The target is an autoinducer binding domain-containing protein from Rhizobium sophorae, or possibly one domain of it. The binding site runs along a helical face and extends onto neighbouring strands and loops.

Target sequence: MNVISAWLPSRRDRLAHHLRLHGRISAWLDSYESNDFVHVDPVMKHLRTTTFPFLWSQALKPTEWNEAEVRVMSHARNFGMHDGYTVPFWGPQMRVAFISFGIDGRILAEFERDALDFVALRLNNWLSENIDERRLSQPKPSTTLCRPRKSKRCICR

The starting design, a 66-residue minibinder with two helices: SKKLRKIYRKLLKKRDKRFDKLLDDFIKNSDDGDDPDDDEIEDIVETFVEELEKFLKELRKEFKKK

Predicted complex (target, then binder):
């Protein structure tokens, strides 16, 4: 089983900039980033349409995938993720975070999915308090270089 | 059925106790005064995933009994 959590990036941003937590999947992440998959990933597309957890095999429509979507999912399979279970967490301003459990294609029963929902909720609460809050409380270097606004124009670098 | 609900509640209590301990240990390792590096975080996550897989295996066993 593989685990990843991130905030879904906006257009033209990279998933790597919004990672919260992941297991030993660096080779997959490197491939994902090199191919810029975040903008064509059918899992990421579906995340924006639901508030419910989903199995990739049940929620995604493989017969409707274009070539790019097939490539993304083929790369996931090459790293042992033949299916997955994704739990969305909607925040303010329509931002969504997720926790994905990549699996080897075993069938997850309802009680197993319920267990993953519980784990994801607990893990997301920890990530919110310990990862997301820390990043927000750290001042950006460019922000500390802004000049005081004593002129009609603020100069921020 | 009522029988499945009882099995599920028992497994939920066992799940909660094990994952509370695992998450507390994960939090402790993350709060050691220095930010853990990527390898340390990955090791903690891999341990968490191993315990999660053991728990799912135990759940399948309990539900297969009846």
């Amino acid at each position: 089983m593989n685990v990843i959590s991130a905030w879904l990036p906006s257009r033209r941003d990279r998933l790597a900039h919004h990672l919260r937590l992941h297991g030993r999947i660096s080779a997959w992440l490197d491939s994902y980033e090199s191919n810029d998959f975040v903008h064509v990933d059918p899992v990421m597309k579906h995340l924006r349409t639901t508030t419910f957890p989903f199995l990739w095999s049940q929620a995604l429509k493989p017969t409707e995938w274009n070539e790019a979507e097939v490539r993304v999912m083929s790369h996931a399979r090459n790293f042992g993720m033949h299916d997955g279970y994704t739990v969305p967490f909607w925040g303010p301003q329509m931002r969504v975070a997720f926790i994905s459990f990549g699996i080897d294609g075993r069938i997850l029963a309802e009680f197993e999915r319920d267990a993953l929902d519980f784990v994801a909720l607990r893990l997301n609460n920890w990530l919110s308090e310990n990862i997301d809050e820390r990043r927000l409380s750290q001042p950006k270097p460019s922000t500390t270089l802004c000049r005081p606004r004593k002129s009609k124009r603020c100069i921020c670098r | 059925s009522k029988k499945l609900r009882k099995i599920y509640r028992k497994l939920l209590k066992k799940r909660d106790k094990r994952f509370d301990k695992l998450l507390d240990d994960f939090i402790k390792n993350s709060d050691d005064g220095d930010d853990p590096d990527d390898d340390e975080i990955e090791d903690i996550v891999e341990t968490f995933v191993e315990e999660l897989e053991k728990f799912l295996k135990e759940l399948r066993k309990e539900f297969k009994k009846k």

On the target, the helical face includes F111, E112, A115, F118, V119, R122, L123 and W126. Beside it lie the strand residues V3, L21 and H22 and the loop residues M1, G23, R24 and R106.

All structures and outcomes here are computed by a model, and none is measured. Each variant makes substitutions in the binder and is compared with the reference, the best design up to that point.

## Variant 1

Q: What does R15A, in the binder's first helix, do to the starting design?

A: Predicted binding is stronger. R15 lies against the target's F118, whereas alanine has no lasting contact. Elsewhere, binder Y8 gains a hydrogen bond to the backbone of target A115. Removing a long, charged side chain may let the helix settle better, though the contacts do not establish this. R15A is carried forward in the new reference.

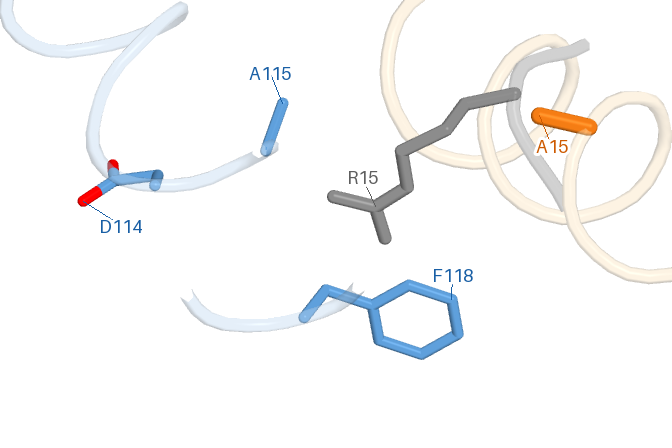
R15A near target D114, A115 and F118, with the old side chain in gray, the new one in orange and target residues in blue. These views use one predicted model apiece and draw its polar contacts as dashes; the discussion ignores those that don't recur across predictions.

## Variant 2

Q: How does F26W/F48Y/R60E, spanning both helices, compare with the reference?

A: It comes out far behind in the prediction, and the model cannot place it reliably. In the reference, F26 touches target W126, F48 covers target V119 and L123, and R60 lies on target F111 and forms a salt bridge with E112, despite the nearby positive R106. Glutamate at 60 could repel E112, but the loss cannot be assigned to any single substitution.

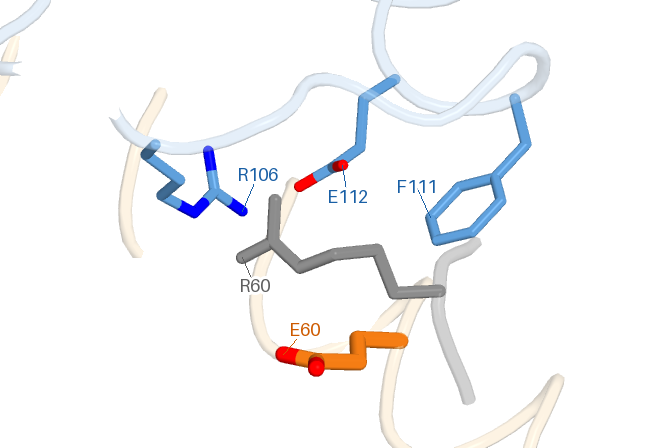
R60E with target R106, F111 and E112.

## Variant 3

Q: What follows from L12F/D31E/V45E, in the first helix, connecting loop and second helix, respectively?

A: By the model, this variant is much less likely to bind. The pose shifts, and position 12 moves from target F118 to A115. Position 31 makes no regular contact in either form. E45 keeps valine's contacts with target L21 and H22 and hydrogen-bonds to the H22 backbone, but loses G23.

Binder I44 now reaches target W126, yet the Y8 hydrogen bond disappears, as do the salt bridges from binder E42 and D43 to target R24. Putting a charge beside the nonpolar L21 may be costly, although V45E is not tested alone.

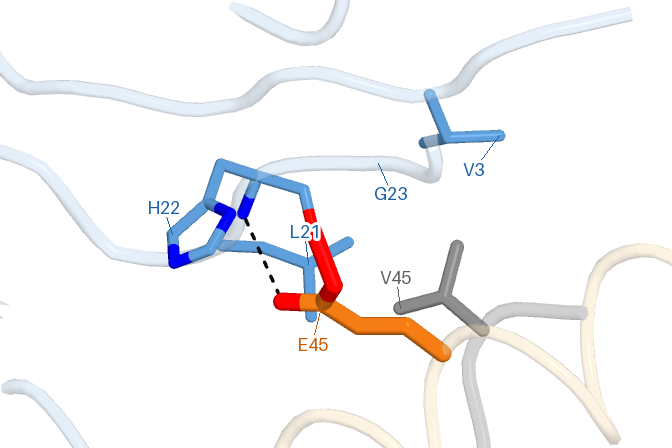
V45E with target V3, L21, H22 and G23.

## Variant 4

Q: Where does the prediction put D20Y/E53S/F63I, with changes in both helices?

A: Far behind the reference, with no dependable bound structure. D20 normally forms a salt bridge with target R122. E53 forms one with target R106, while also resting on M1 and hydrogen-bonding to its backbone. F63 touches target F111. The variant removes these acidic groups and the phenylalanine ring together, so their separate importance is unclear.

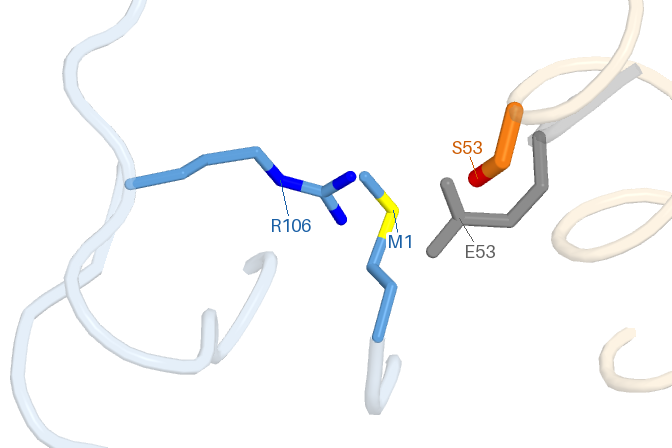
E53S beside target M1 and R106, with the variant laid onto the earlier design's pose.

## Variant 5

Q: What is the effect of L56N, in the second helix?

A: Predicted binding is much weaker, and the model finds no convincing placement. L56 sits against target E112, near the nonpolar A115 and L116. Asparagine is roughly leucine's size, but polar and less favorable in a helix. This suggests that the position needs nonpolar packing, even though its contact partner is an acidic residue.

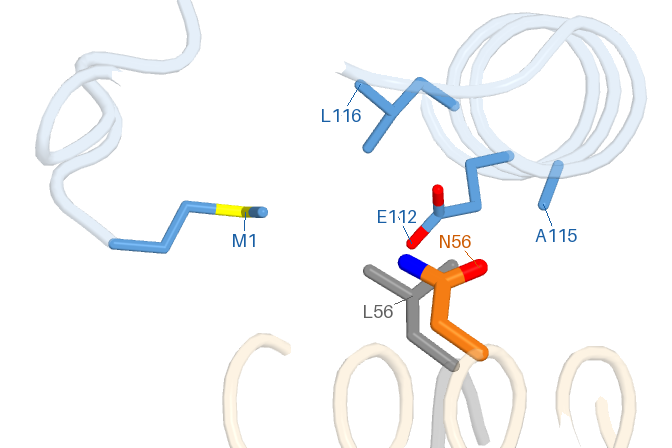
L56N with target M1, E112, A115 and L116.

## Variant 6

Q: How does the second helix take E53Y?

A: The variant is less likely to bind, by the model. Tyrosine makes no persistent target contact, giving up glutamate's salt bridge to target R106 and its packing and backbone hydrogen bond with M1. A neutral ring seems a poor replacement for a flexible acid here.

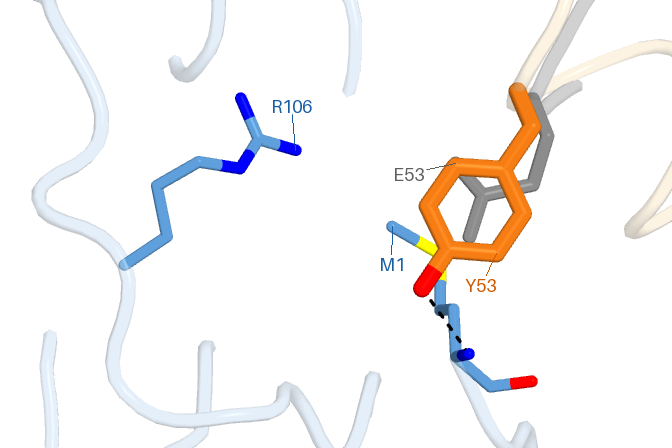
E53Y with target M1 and R106.

## Variant 7

Q: What happens with L56V, which puts a smaller nonpolar side chain in the second helix?

A: Predicted binding weakens. Valine still touches target E112, but binder R60 no longer packs against that residue. Binder E53 also loses its salt bridge to target R106, and E46 its hydrogen bond to the backbone of target R24. Nonpolar character alone is apparently not enough, and leucine's reach may help seat the whole helix.

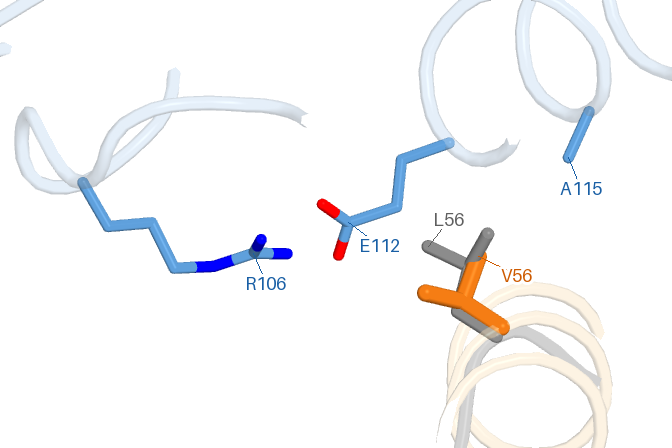
L56V with target R106, E112 and A115, with the old binder laid onto the new pose.

## Variant 8

Q: What difference does Y8N make in the first helix?

A: Predicted binding is essentially unchanged. Tyrosine hydrogen-bonds to the backbone of target A115, while asparagine has no consistent contact. That bond therefore seems to contribute little, making it a doubtful explanation for the gain from R15A. The reference keeps Y8.

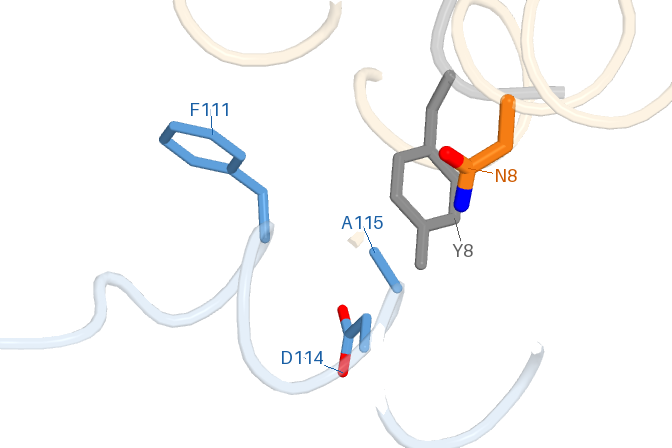
Y8N with target F111, D114 and A115.

## Variant 9

Q: How does E42K, a charge reversal early in the second helix, fare?

A: It falls behind in the prediction. E42 lies against target H22 and R24, with a salt bridge to R24 and a hydrogen bond to S26. Lysine only grazes S26. Also lost are binder I27's contact with target N130, E46's hydrogen bond to the backbone of target R24 and E53's salt bridge to target R106. A positive charge probably suits the neighbourhood of R24 poorly.

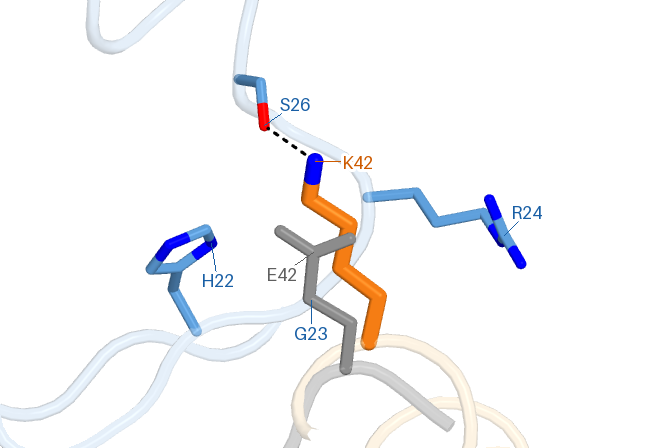
E42K with target H22, G23, R24 and S26.

## Variant 10

Q: What does the model make of E53R, in the second helix?

A: It predicts weaker binding. Arginine keeps contact with target M1, but lacks the hydrogen bond to its backbone and the salt bridge to R106. Binder E42's salt bridge to target R24 goes too. Together with E53Y, this suggests that position 53 needs its acidic group as well as contact with M1.

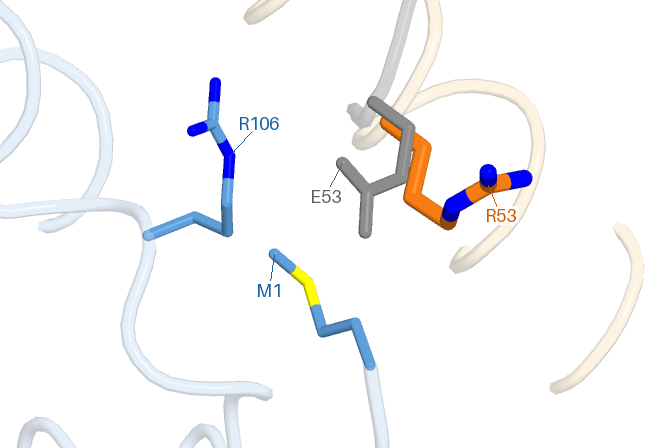
E53R with target M1 and R106.

## Variant 11

Q: What results from D31E/F48M/E53L, in the loop and second helix?

A: The variant is far less likely to bind, by the model, and its position on the target is uncertain. D31 has no stable contact to lose. F48M removes the ring from target V119 and L123, and E53L removes the acid facing target M1 and R106. The latter fits the other losses at position 53, but need not account for the whole drop.

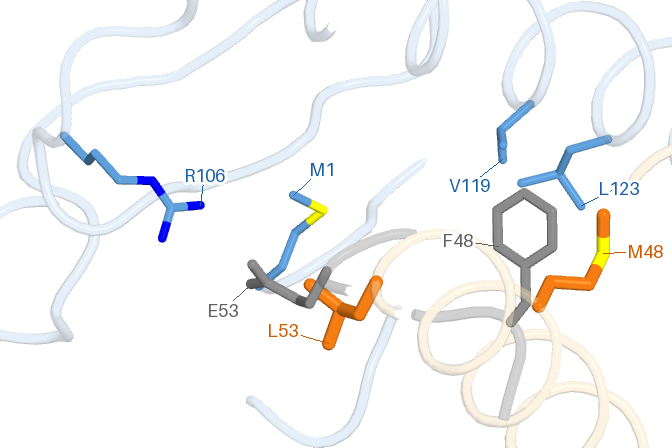
F48M and E53L with target M1, R106, V119 and L123.

## Variant 12

Q: How does E46Y, in the second helix, affect the prediction?

A: The variant comes out behind. Tyrosine still lies on target R24, but loses glutamate's hydrogen bond to its backbone, and binder E42 loses its salt bridge to R24. The bulky ring may disturb how this arginine meets the neighbouring acid.

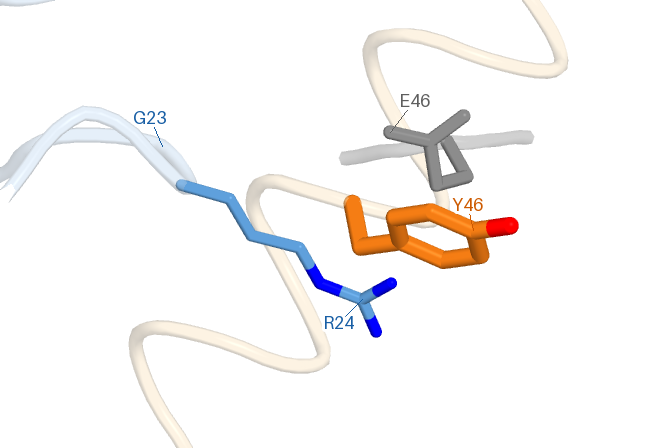
E46Y with target G23 and R24.

## Variant 13

Q: What does L56Y do in the second helix?

A: It greatly weakens predicted binding, leaving no trustworthy model of the complex. Tyrosine may be too large for the space leucine fills against target E112. With polar, smaller and larger replacements all behind, position 56 appears to require a close nonpolar fit.

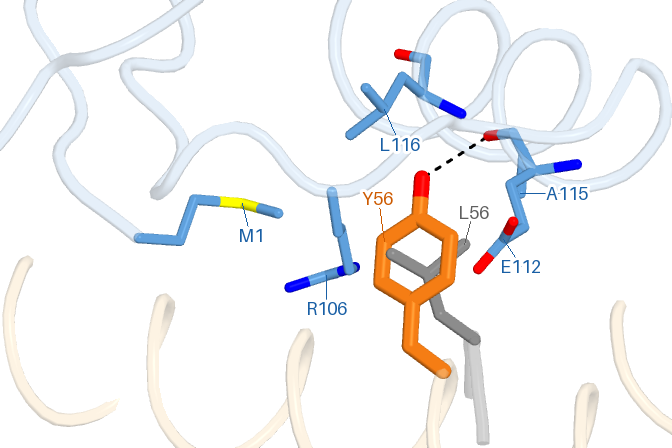
L56Y with target M1, R106, E112, A115 and L116.

## Variant 14

Q: What comes of I44M, in the second helix?

A: This variant comes out far ahead in the prediction. I44 has no sustained target contact, but methionine reaches target W126, which binder L23, F26 and I27 already touch in the starting design. Binder D39 also gains a salt bridge to target R24. The longer, flexible side chain plausibly completes the nonpolar cluster around the tryptophan. I44M joins R15A in the reference.

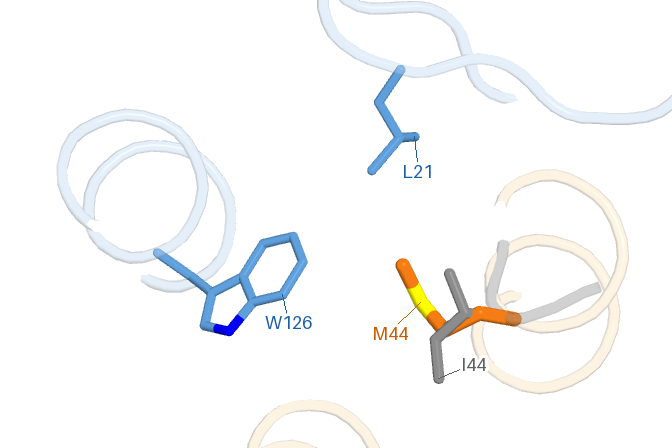
I44M with target L21 and W126.

## Variant 15

Q: How does Y8F/E46S/F48Y, across both helices, stand against the updated reference?

A: By the model, it is more likely to bind. F8 trades the hydrogen bond to the backbone of target A115 for packing against D114 and A115. E46, which in this reference lies on target R24 and forms a salt bridge with it, becomes a serine that only brushes it. Y48 keeps the contacts with target V119 and L123, and binder D39 loses its salt bridge to R24.

The contacts do not clearly explain the gain, and no substitution can take sole credit. Still, an acid at 46 is evidently dispensable here, and F48Y, also present in variant 2, can be tolerated. All three substitutions are carried forward.

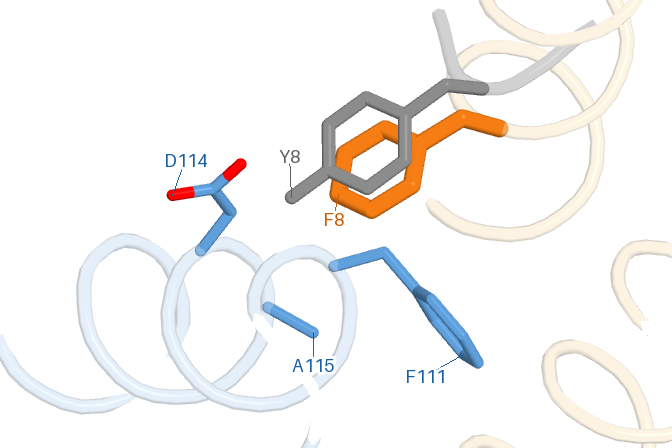
Y8F with target F111, D114 and A115.

## Variant 16

Q: What is predicted for V45W/R60N/F63V, all in the second helix?

A: Much weaker binding. W45 keeps target L21 and H22, loses G23 and reaches L123 and W126. N60 and V63 still touch target F111, but position 60 loses its packing and salt bridge with E112. Binder E42 gains a hydrogen bond to target S26, while E53 loses its salt bridge to target R106. Crowding at 45 or the lost charge pairs could be responsible, but these effects are not separated. The reference stays as it is.

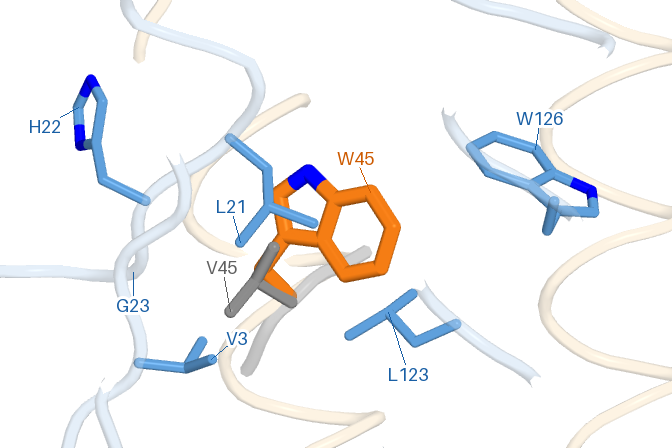
V45W with target V3, L21, H22, G23, L123 and W126.

## The final design

The best design overall is variant 15, which carries Y8F/R15A/I44M/E46S/F48Y. Its predicted binding is much stronger than that of the starting design, and the model is confident in its interface.

Final sequence: SKKLRKIFRKLLKKADKRFDKLLDDFIKNSDDGDDPDDDEIEDMVSTYVEELEKFLKELRKEFKKK

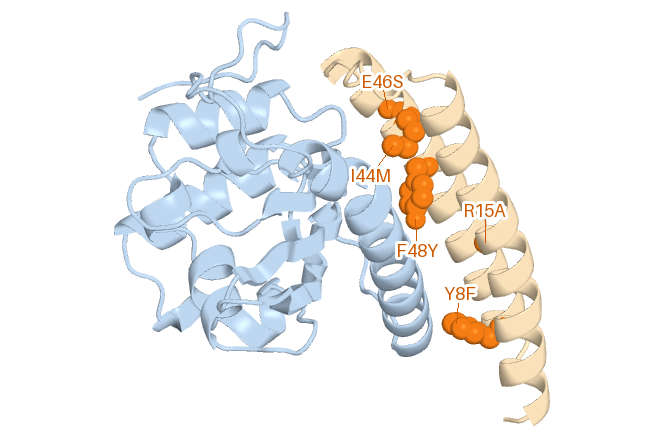
The whole final complex, with the target in pale blue, the binder in pale orange and side chains that differ from the start as orange spheres.

## What this target wants from a binder

The predictions favor broad nonpolar coverage of the helical face. Binder L23, F26, I27 and M44 surround target W126, and methionine at 44 is the clearest single gain. Leucine is preferred at 56, against target E112. Binder F19, Y48 and L52 cover target V119, V45 meets target L21, and L59 and F63 meet target F111, although these positions are not tested singly.

Around this core, the predictions favor acids facing the target's arginines, especially binder E42 at R24 and E53 at R106. The final design also pairs binder D43 with target R24, D16 and D20 with target R122, and R60 with target E112. Alanine is preferred over arginine at binder position 15, while position 8 is tolerant.

The changes to avoid, by the model, are positive charge at 42 or 53, tyrosine at 46 or 53, and polar, smaller or bulkier replacements for L56. Glutamate or tryptophan at 45 and loss of R60 also call for caution, though that evidence comes only from combined substitutions.